A phenylalanine in a loop between a helix and a strand is the landmark of this site on the C-terminal domain of a bacterial FecR-type protein. The binder was a 124-residue nanobody, numbered here sequentially along its chain and not by an antibody scheme. All structures were computer models, and every effect on binding was predicted from them, not measured.

Target sequence: MEYISWKDGYMQLNKATLTDVLKKIGRYYNIEFNYDAALNLQDQTCSGKLFLSDNLNDVLESFSKMTFLEYITMNDGVIYIDRPGKL

Starting nanobody: QVQLQESGGGLEQAGDSLRLSCAASGLTISTYGMGWFRQAPGKEREFVAYIDPSGDFTYYTNSVKGRFTISRDNAKNTVYLQMNSLKPEDTAVYYCARKESRYGSGSSRSVVYWGQGTQVTVSS

Co-folded model of the target and the binder:
Amino acid sequence: MEYISWKDGYMQLNKATLTDVLKKIGRYYNIEFNYDAALNLQDQTCSGKLFLSDNLNDVLESFSKMTFLEYITMNDGVIYIDRPGKL
Amino acid sequence: QVQLQESGGGLEQAGDSLRLSCAASGLTISTYGMGWFRQAPGKEREFVAYIDPSGDFTYYTNSVKGRFTISRDNAKNTVYLQMNSLKPEDTAVYYCARKESRYGSGSSRSVVYWGQGTQVTVSS
């Protein structure tokens, strides 16, 4: 069964799309992500635990470490995501 | 210096299974995320599967979900791709990749180390 659920300090992911994971992070920290549709993140599913903390930078680093993606936070506060070497 | 060597490719029939291996030398893989990509003739290299350093977090492209499984054995410095229920559309050169990341305030930068590739051909 595909789902995302909240547990003590983490999100439990079961075949969740990367787009849904990013939406949940965005809502939790009140941030916006931007990425090219050509990444096809809606067609990629993940399972595991994503630990959340008070520090958004730590969460973004964990997400980047857990994926084949990189990110940059722009001056307007929007976080851009792309493959390594594209940002 | 990191070198990645894929093995296990070959000619298979549709519905068959195949296991690819990617052995790393020169460095351990235990602190790095690892992935598999593939490139079919006339197409760009596409993402297949990723596994984080601990092995607890995996993700897959949708076309292989439920059929392929990525795994790792850090003690053998090796990552695997178990490919079940093969389809002709899986025909490609499969590449192993290691992601090395550095982090700054609000950003990450990553370098990808690619293997040499192993051919998988699936006939109907």

That phenylalanine, the target's Phe68, began among the binder's Phe37, Tyr50, Ala97, Lys99 and Val112. To one side, CDR2 and the adjoining framework made backbone hydrogen bonds along the target's Asp43 to Ser47. To the other, CDR3 ran along the target strand from Glu70 to Thr73 and met the helix carrying Glu61, Ser64, Lys65 and Met66. Each variant was built on the working design, meaning the best so far, and compared with it.

Thr58Asp, in CDR2, gave higher predicted affinity and entered the working design. Both residues bonded to the target's Ser47 through the backbone, and the binder's Ala97 lost its contact with the target's Phe68. Neither observation explains the gain, since the new carboxylate had no evident partner.

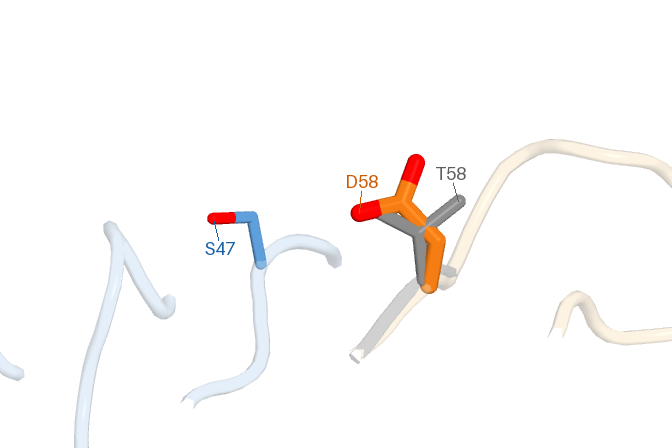
Thr58Asp beside the target's Ser47, with the old side chain in gray, the new one in orange and target residues in blue. These views use one predicted model apiece and draw its polar contacts as dashes; the text follows the consensus of the predictions, so the two can differ.

Ser108Asn, in CDR3, was strongly disfavored by the calculation. Serine had hydrogen bonded to the target's Ser64 and held the backbone of its Tyr71 through both main chain and side chain. Asparagine kept the Ser64 bond and the main-chain pairing but lost the side-chain bond to Tyr71. The short hydroxyl probably fitted between helix and strand in a way the longer amide could not.

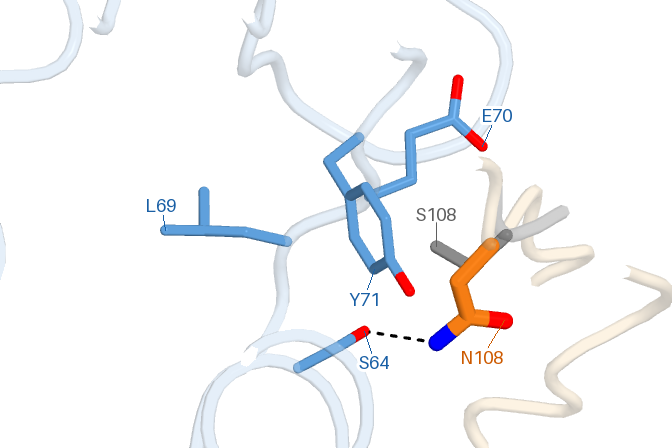
Ser108Asn with the target's Ser64, Leu69, Glu70 and Tyr71.

With Lys99Arg, also in CDR3, predicted affinity was lower, so lysine stayed. Both side chains donated hydrogen bonds to the backbone of the target's Ser64, Thr67 and Leu69, where carbonyl oxygens suit a positive group. Arginine added a bond to the Ser64 side chain but gave up close packing with Thr67, Leu69 and Pro84, and the binder's Tyr50 lost its bond to the target's Thr67. The broad guanidinium may have fitted less neatly than a compact amine.

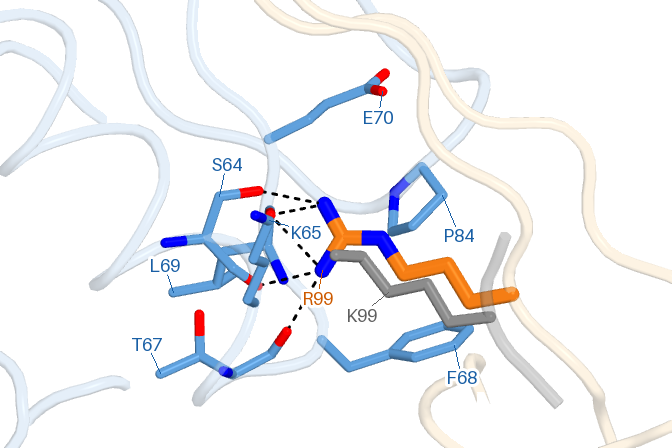
Lys99Arg with the target's Ser64, Thr67, Phe68, Leu69 and Pro84.

Tyr50Lys, in CDR2, was heavily disfavored. Tyrosine had lain against the target's Met66, Thr67 and Phe68 while bonding to the backbone of Lys65 and Thr67. The variant could not be placed reliably on the target, so its contacts are unknown, but a flexible, charged chain is plausibly a poor substitute for a ring on this largely nonpolar patch.

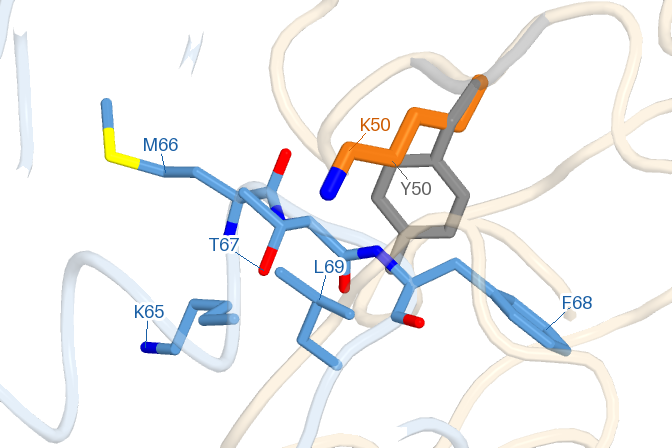
Tyr50Lys laid onto the earlier design's pose, with the target's Lys65, Met66, Thr67 and Phe68.

Tyr103Gly, in CDR3, raised predicted affinity and was carried forward. The tyrosine had rested against the target's Glu61 and Tyr71 and bonded to the backbone of Lys65, whereas glycine only grazed Glu61. The binder's Ser101 came into contact with the target's Lys65, while Tyr50 lost its bond to that residue. Removing the ring may have let the loop settle more comfortably, though the contacts alone do not account for the improvement.

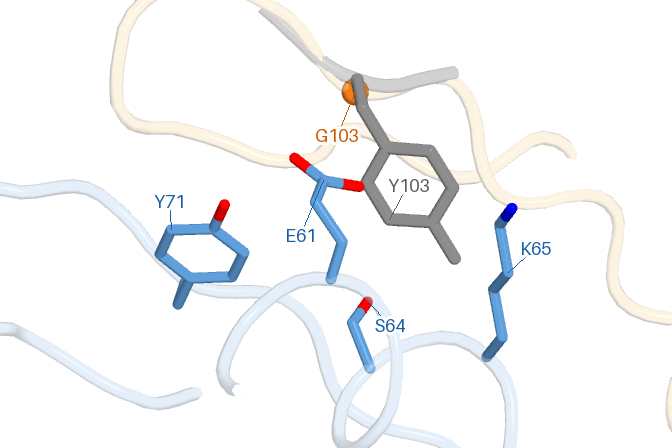
Tyr103Gly with the target's Glu61, Ser64, Lys65 and Tyr71.

Predicted affinity was much lower with Ser101Leu, in the same loop. Leucine touched the target's Lys65 just as serine had and found no new partner. Elsewhere, the binder's Asn62 lost a hydrogen bond to the target's Thr45, and Lys99 lost contact with the target's Pro84. A side chain this long may have nudged the binder out of position.

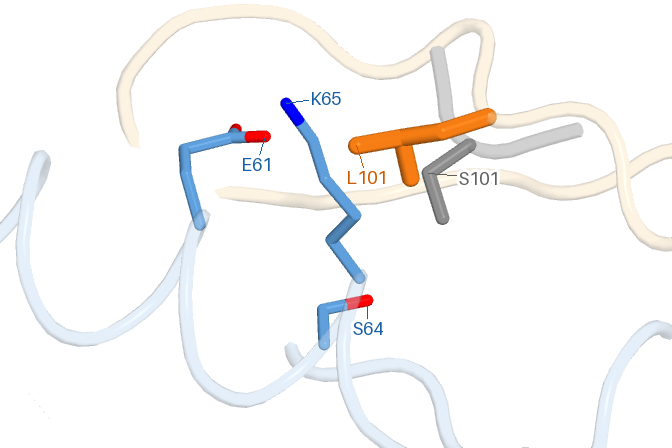
Ser101Leu with the target's Glu61, Ser64 and Lys65.

The calculation strongly disfavored the CDR3 pair Ser107Trp/Ser110Leu. Ser107 had contacted the target's Ile72, while Ser110 had touched its Pro84 and bonded through the main chain to its Glu70. No dependable model of the complex emerged. Added bulk could have prevented the loop from lying along the target strand, but either change might have been responsible.

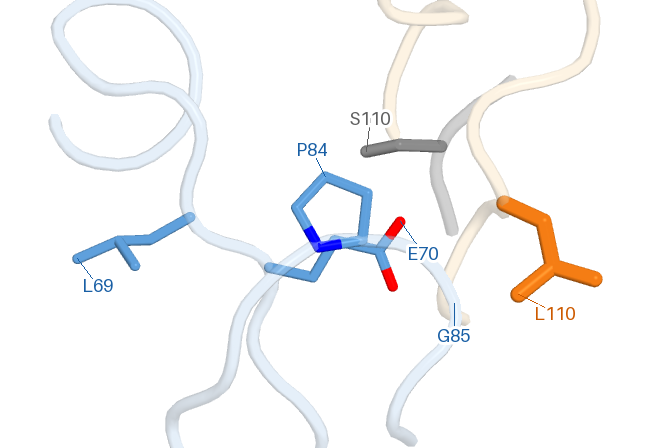
Ser110Leu, from the paired variant, with the target's Leu69, Glu70, Pro84 and Gly85.

Tyr50His lowered predicted affinity and was not kept. Histidine still met the target's Met66, Thr67 and Phe68, but its hydrogen bond went to the backbone of Met66 instead of Thr67. A smaller, more polar ring probably covered this patch less well, although it preserved a recognizable binding pose where lysine had not.

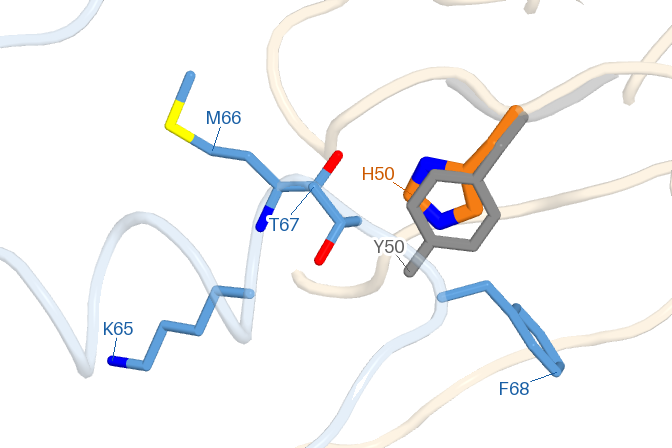
Tyr50His with the target's Lys65, Met66, Thr67 and Phe68.

For Ser108Leu, predicted affinity was far lower. Leucine kept the main-chain pairing with the target's Tyr71 and spread across Glu61, Ser64 and Lys65, but it could make neither of serine's side-chain hydrogen bonds. Together with the asparagine result, this suggested that a small, well-placed hydroxyl mattered more here than extra contact area.

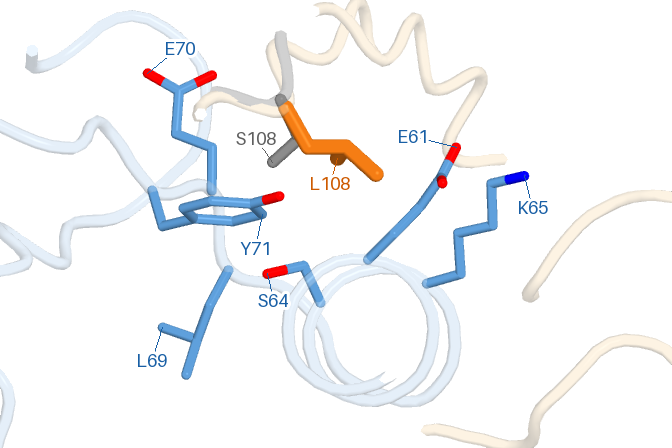
Ser108Leu with the target's Glu61, Ser64, Lys65 and Tyr71.

Asp58Met was strongly disfavored, leaving aspartate in place. The backbone pairing with the target's Ser47 survived, while the binder's Asn62 lost its bond to the target's Thr45. Threonine, aspartate and methionine all made the same direct contact, so their order is hard to explain. A short polar group may simply suit this position better than a long greasy one.

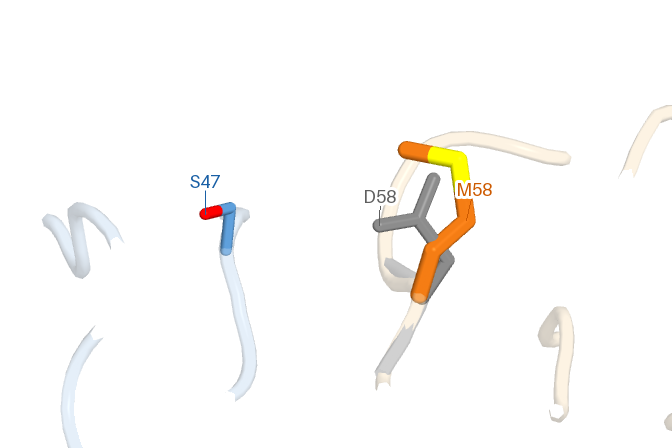
Asp58Met beside the target's Ser47.

Ser101Lys brought a large fall in predicted affinity. Lysine traded serine's contact with the target's Lys65 for a salt bridge to Glu61. Meanwhile the binder's Lys99 lost packing with the target's Thr67 and Pro84, and Asn62 again lost its bond to the target's Thr45. As with leucine, the extra length may have disturbed the fit, and an attractive charge pair was evidently not enough to compensate.

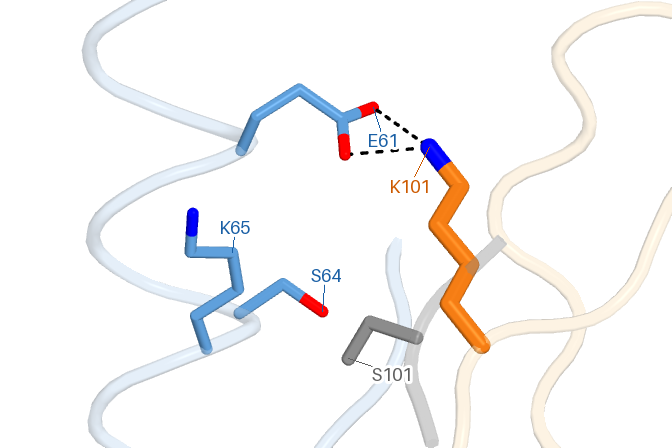
Ser101Lys with the target's Glu61, Ser64 and Lys65.

Pro53Val/Phe57Leu, both in CDR2, also had far lower predicted affinity. Pro53 had only brushed the target's Lys65, but Phe57 had covered a patch formed by its Leu13, Cys46, Gly48 and Met66. The variant had no trustworthy pose. Losing the broad ring is one possible cause, and losing proline's restraint on the loop is another.

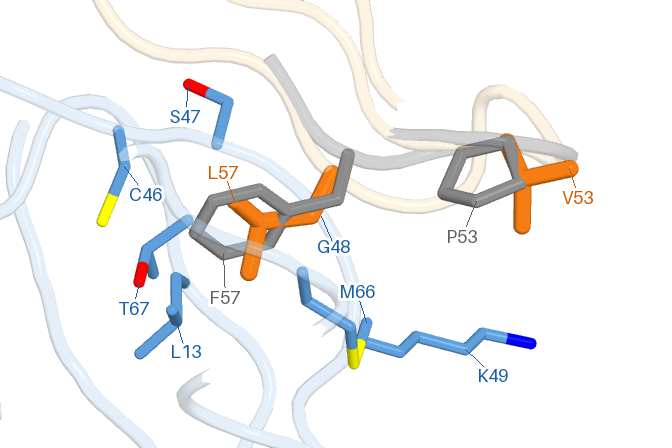
Pro53Val/Phe57Leu with the target's Leu13, Cys46, Gly48 and Met66.

Gly33Ser/Tyr50Trp was favored by the calculation and became the working design. In CDR1, where glycine had made no lasting contact, serine bonded to the backbone of the target's Lys65 and touched Met66. Tryptophan lay against the target's Thr67 and Phe68, without tyrosine's Met66 contact or, in this model, its bond to Thr67. The binder's Ser101 also gained a bond to the target's Ser64. The new residues may have shared the surface tyrosine once covered, but their contributions cannot be separated.

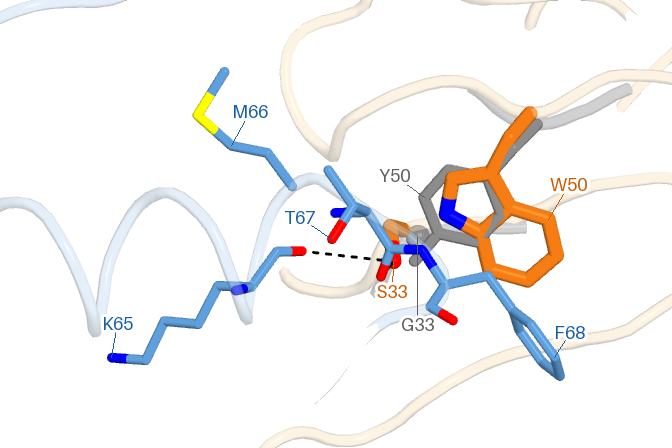
Gly33Ser/Tyr50Trp with the target's Lys65, Met66, Thr67 and Phe68.

Predicted affinity dropped sharply with Trp50Ile/Asp56Gln. This removed the ring lying against the target's Thr67 and Phe68 and replaced a CDR2 aspartate that had only skimmed its Ser47, Gly48 and Lys49. The complex could not be modelled with confidence. A need for a large aromatic at position 50 would fit all the variants there, although Asp56Gln may have contributed.

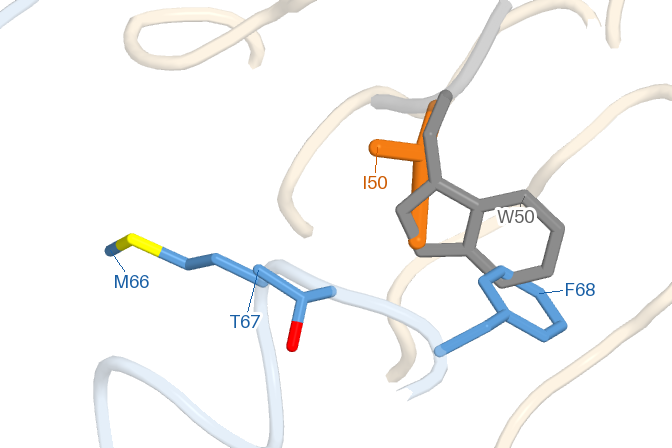
Trp50Ile, from the paired variant, with the target's Met66, Thr67 and Phe68.

Ser101Asp/Gly106Thr, in CDR3, was heavily disfavored too. Ser101 had bonded to the target's Ser64 and touched its Lys65, and the backbone of Gly106 had bonded to its Thr73. Again there was no reliable pose to inspect. Aspartate might have been repelled by the target's Glu61, or threonine might have resisted a backbone shape that glycine adopts easily.

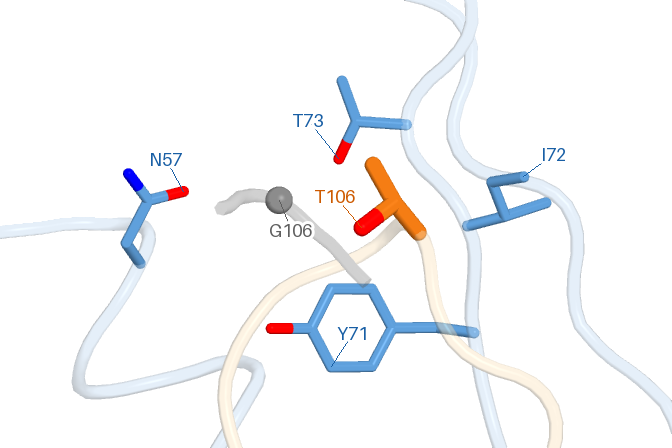
Gly106Thr, from the paired variant laid onto the earlier design's pose, with the target's Asn57, Tyr71, Ile72 and Thr73.

Tyr59Ile/Ser101Val gave higher predicted affinity, and both changes were kept. In CDR2, isoleucine retained tyrosine's contacts with the target's Leu18, Gln44, Cys46 and Thr67 while giving up a bond to the backbone of Phe68. Valine stayed against the target's Lys65 but lost serine's bond to Ser64, and the binder's Phe57 gained contact with the target's Gly48. Compact nonpolar packing may have outweighed the lost hydrogen bonds, though neither change was tested alone.

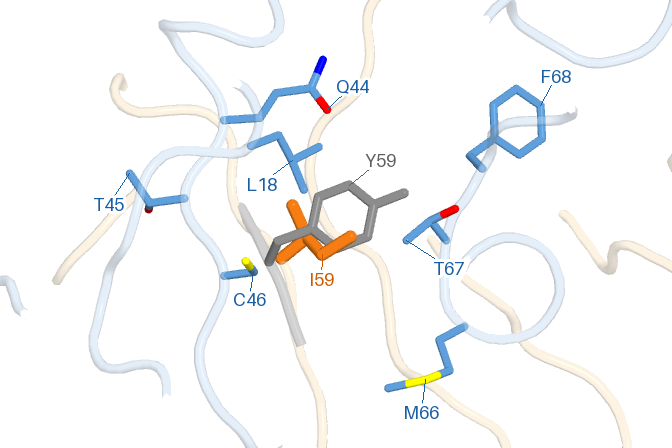
Tyr59Ile, from the paired variant, with the target's Leu18, Gln44, Cys46, Thr67 and Phe68.

That variant was the best overall. It carried Gly33Ser/Tyr50Trp/Thr58Asp/Tyr59Ile/Ser101Val/Tyr103Gly, and had a confidently modelled interface and far higher predicted affinity than the starting nanobody.

Final nanobody: QVQLQESGGGLEQAGDSLRLSCAASGLTISTYSMGWFRQAPGKEREFVAWIDPSGDFDIYTNSVKGRFTISRDNAKNTVYLQMNSLKPEDTAVYYCARKEVRGGSGSSRSVVYWGQGTQVTVSS

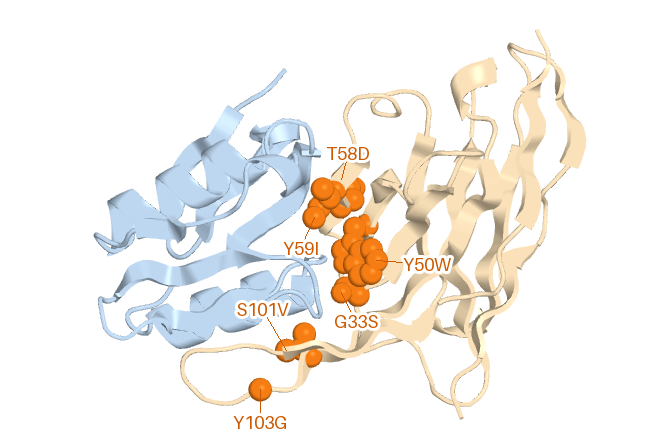
The final complex, with the target in pale blue, the binder in pale orange and side chains that differ from the start as orange spheres.

Against this target, the predictions favored enclosing Phe68, with a large aromatic at binder position 50 and with Lys99 bonding to the nearby target backbone. The best design paired Trp50 with Ser33 and covered the target's patch around Cys46 with Phe57 and Ile59. On either side it relied on main-chain bonds, from binder residues 58, 60 and 62 to the target's Ser47, Thr45 and Asp43, and from residues 106 and 108 to the target's Thr73 and Tyr71.

Small side chains were generally favored along these flanks of the binder: aspartate at 58, glycine at 103, serine at 108, and serine or, alongside Ile59, valine at 101. The calculations argued against lysine or histidine at 50, arginine at 99, methionine at 58, long side chains at 101 and larger ones at 108, even when these offered a salt bridge or more contact. They also favored keeping Pro53, Asp56, Phe57, Gly106, Ser107 and Ser110, though less certainly, since those were only changed in pairs.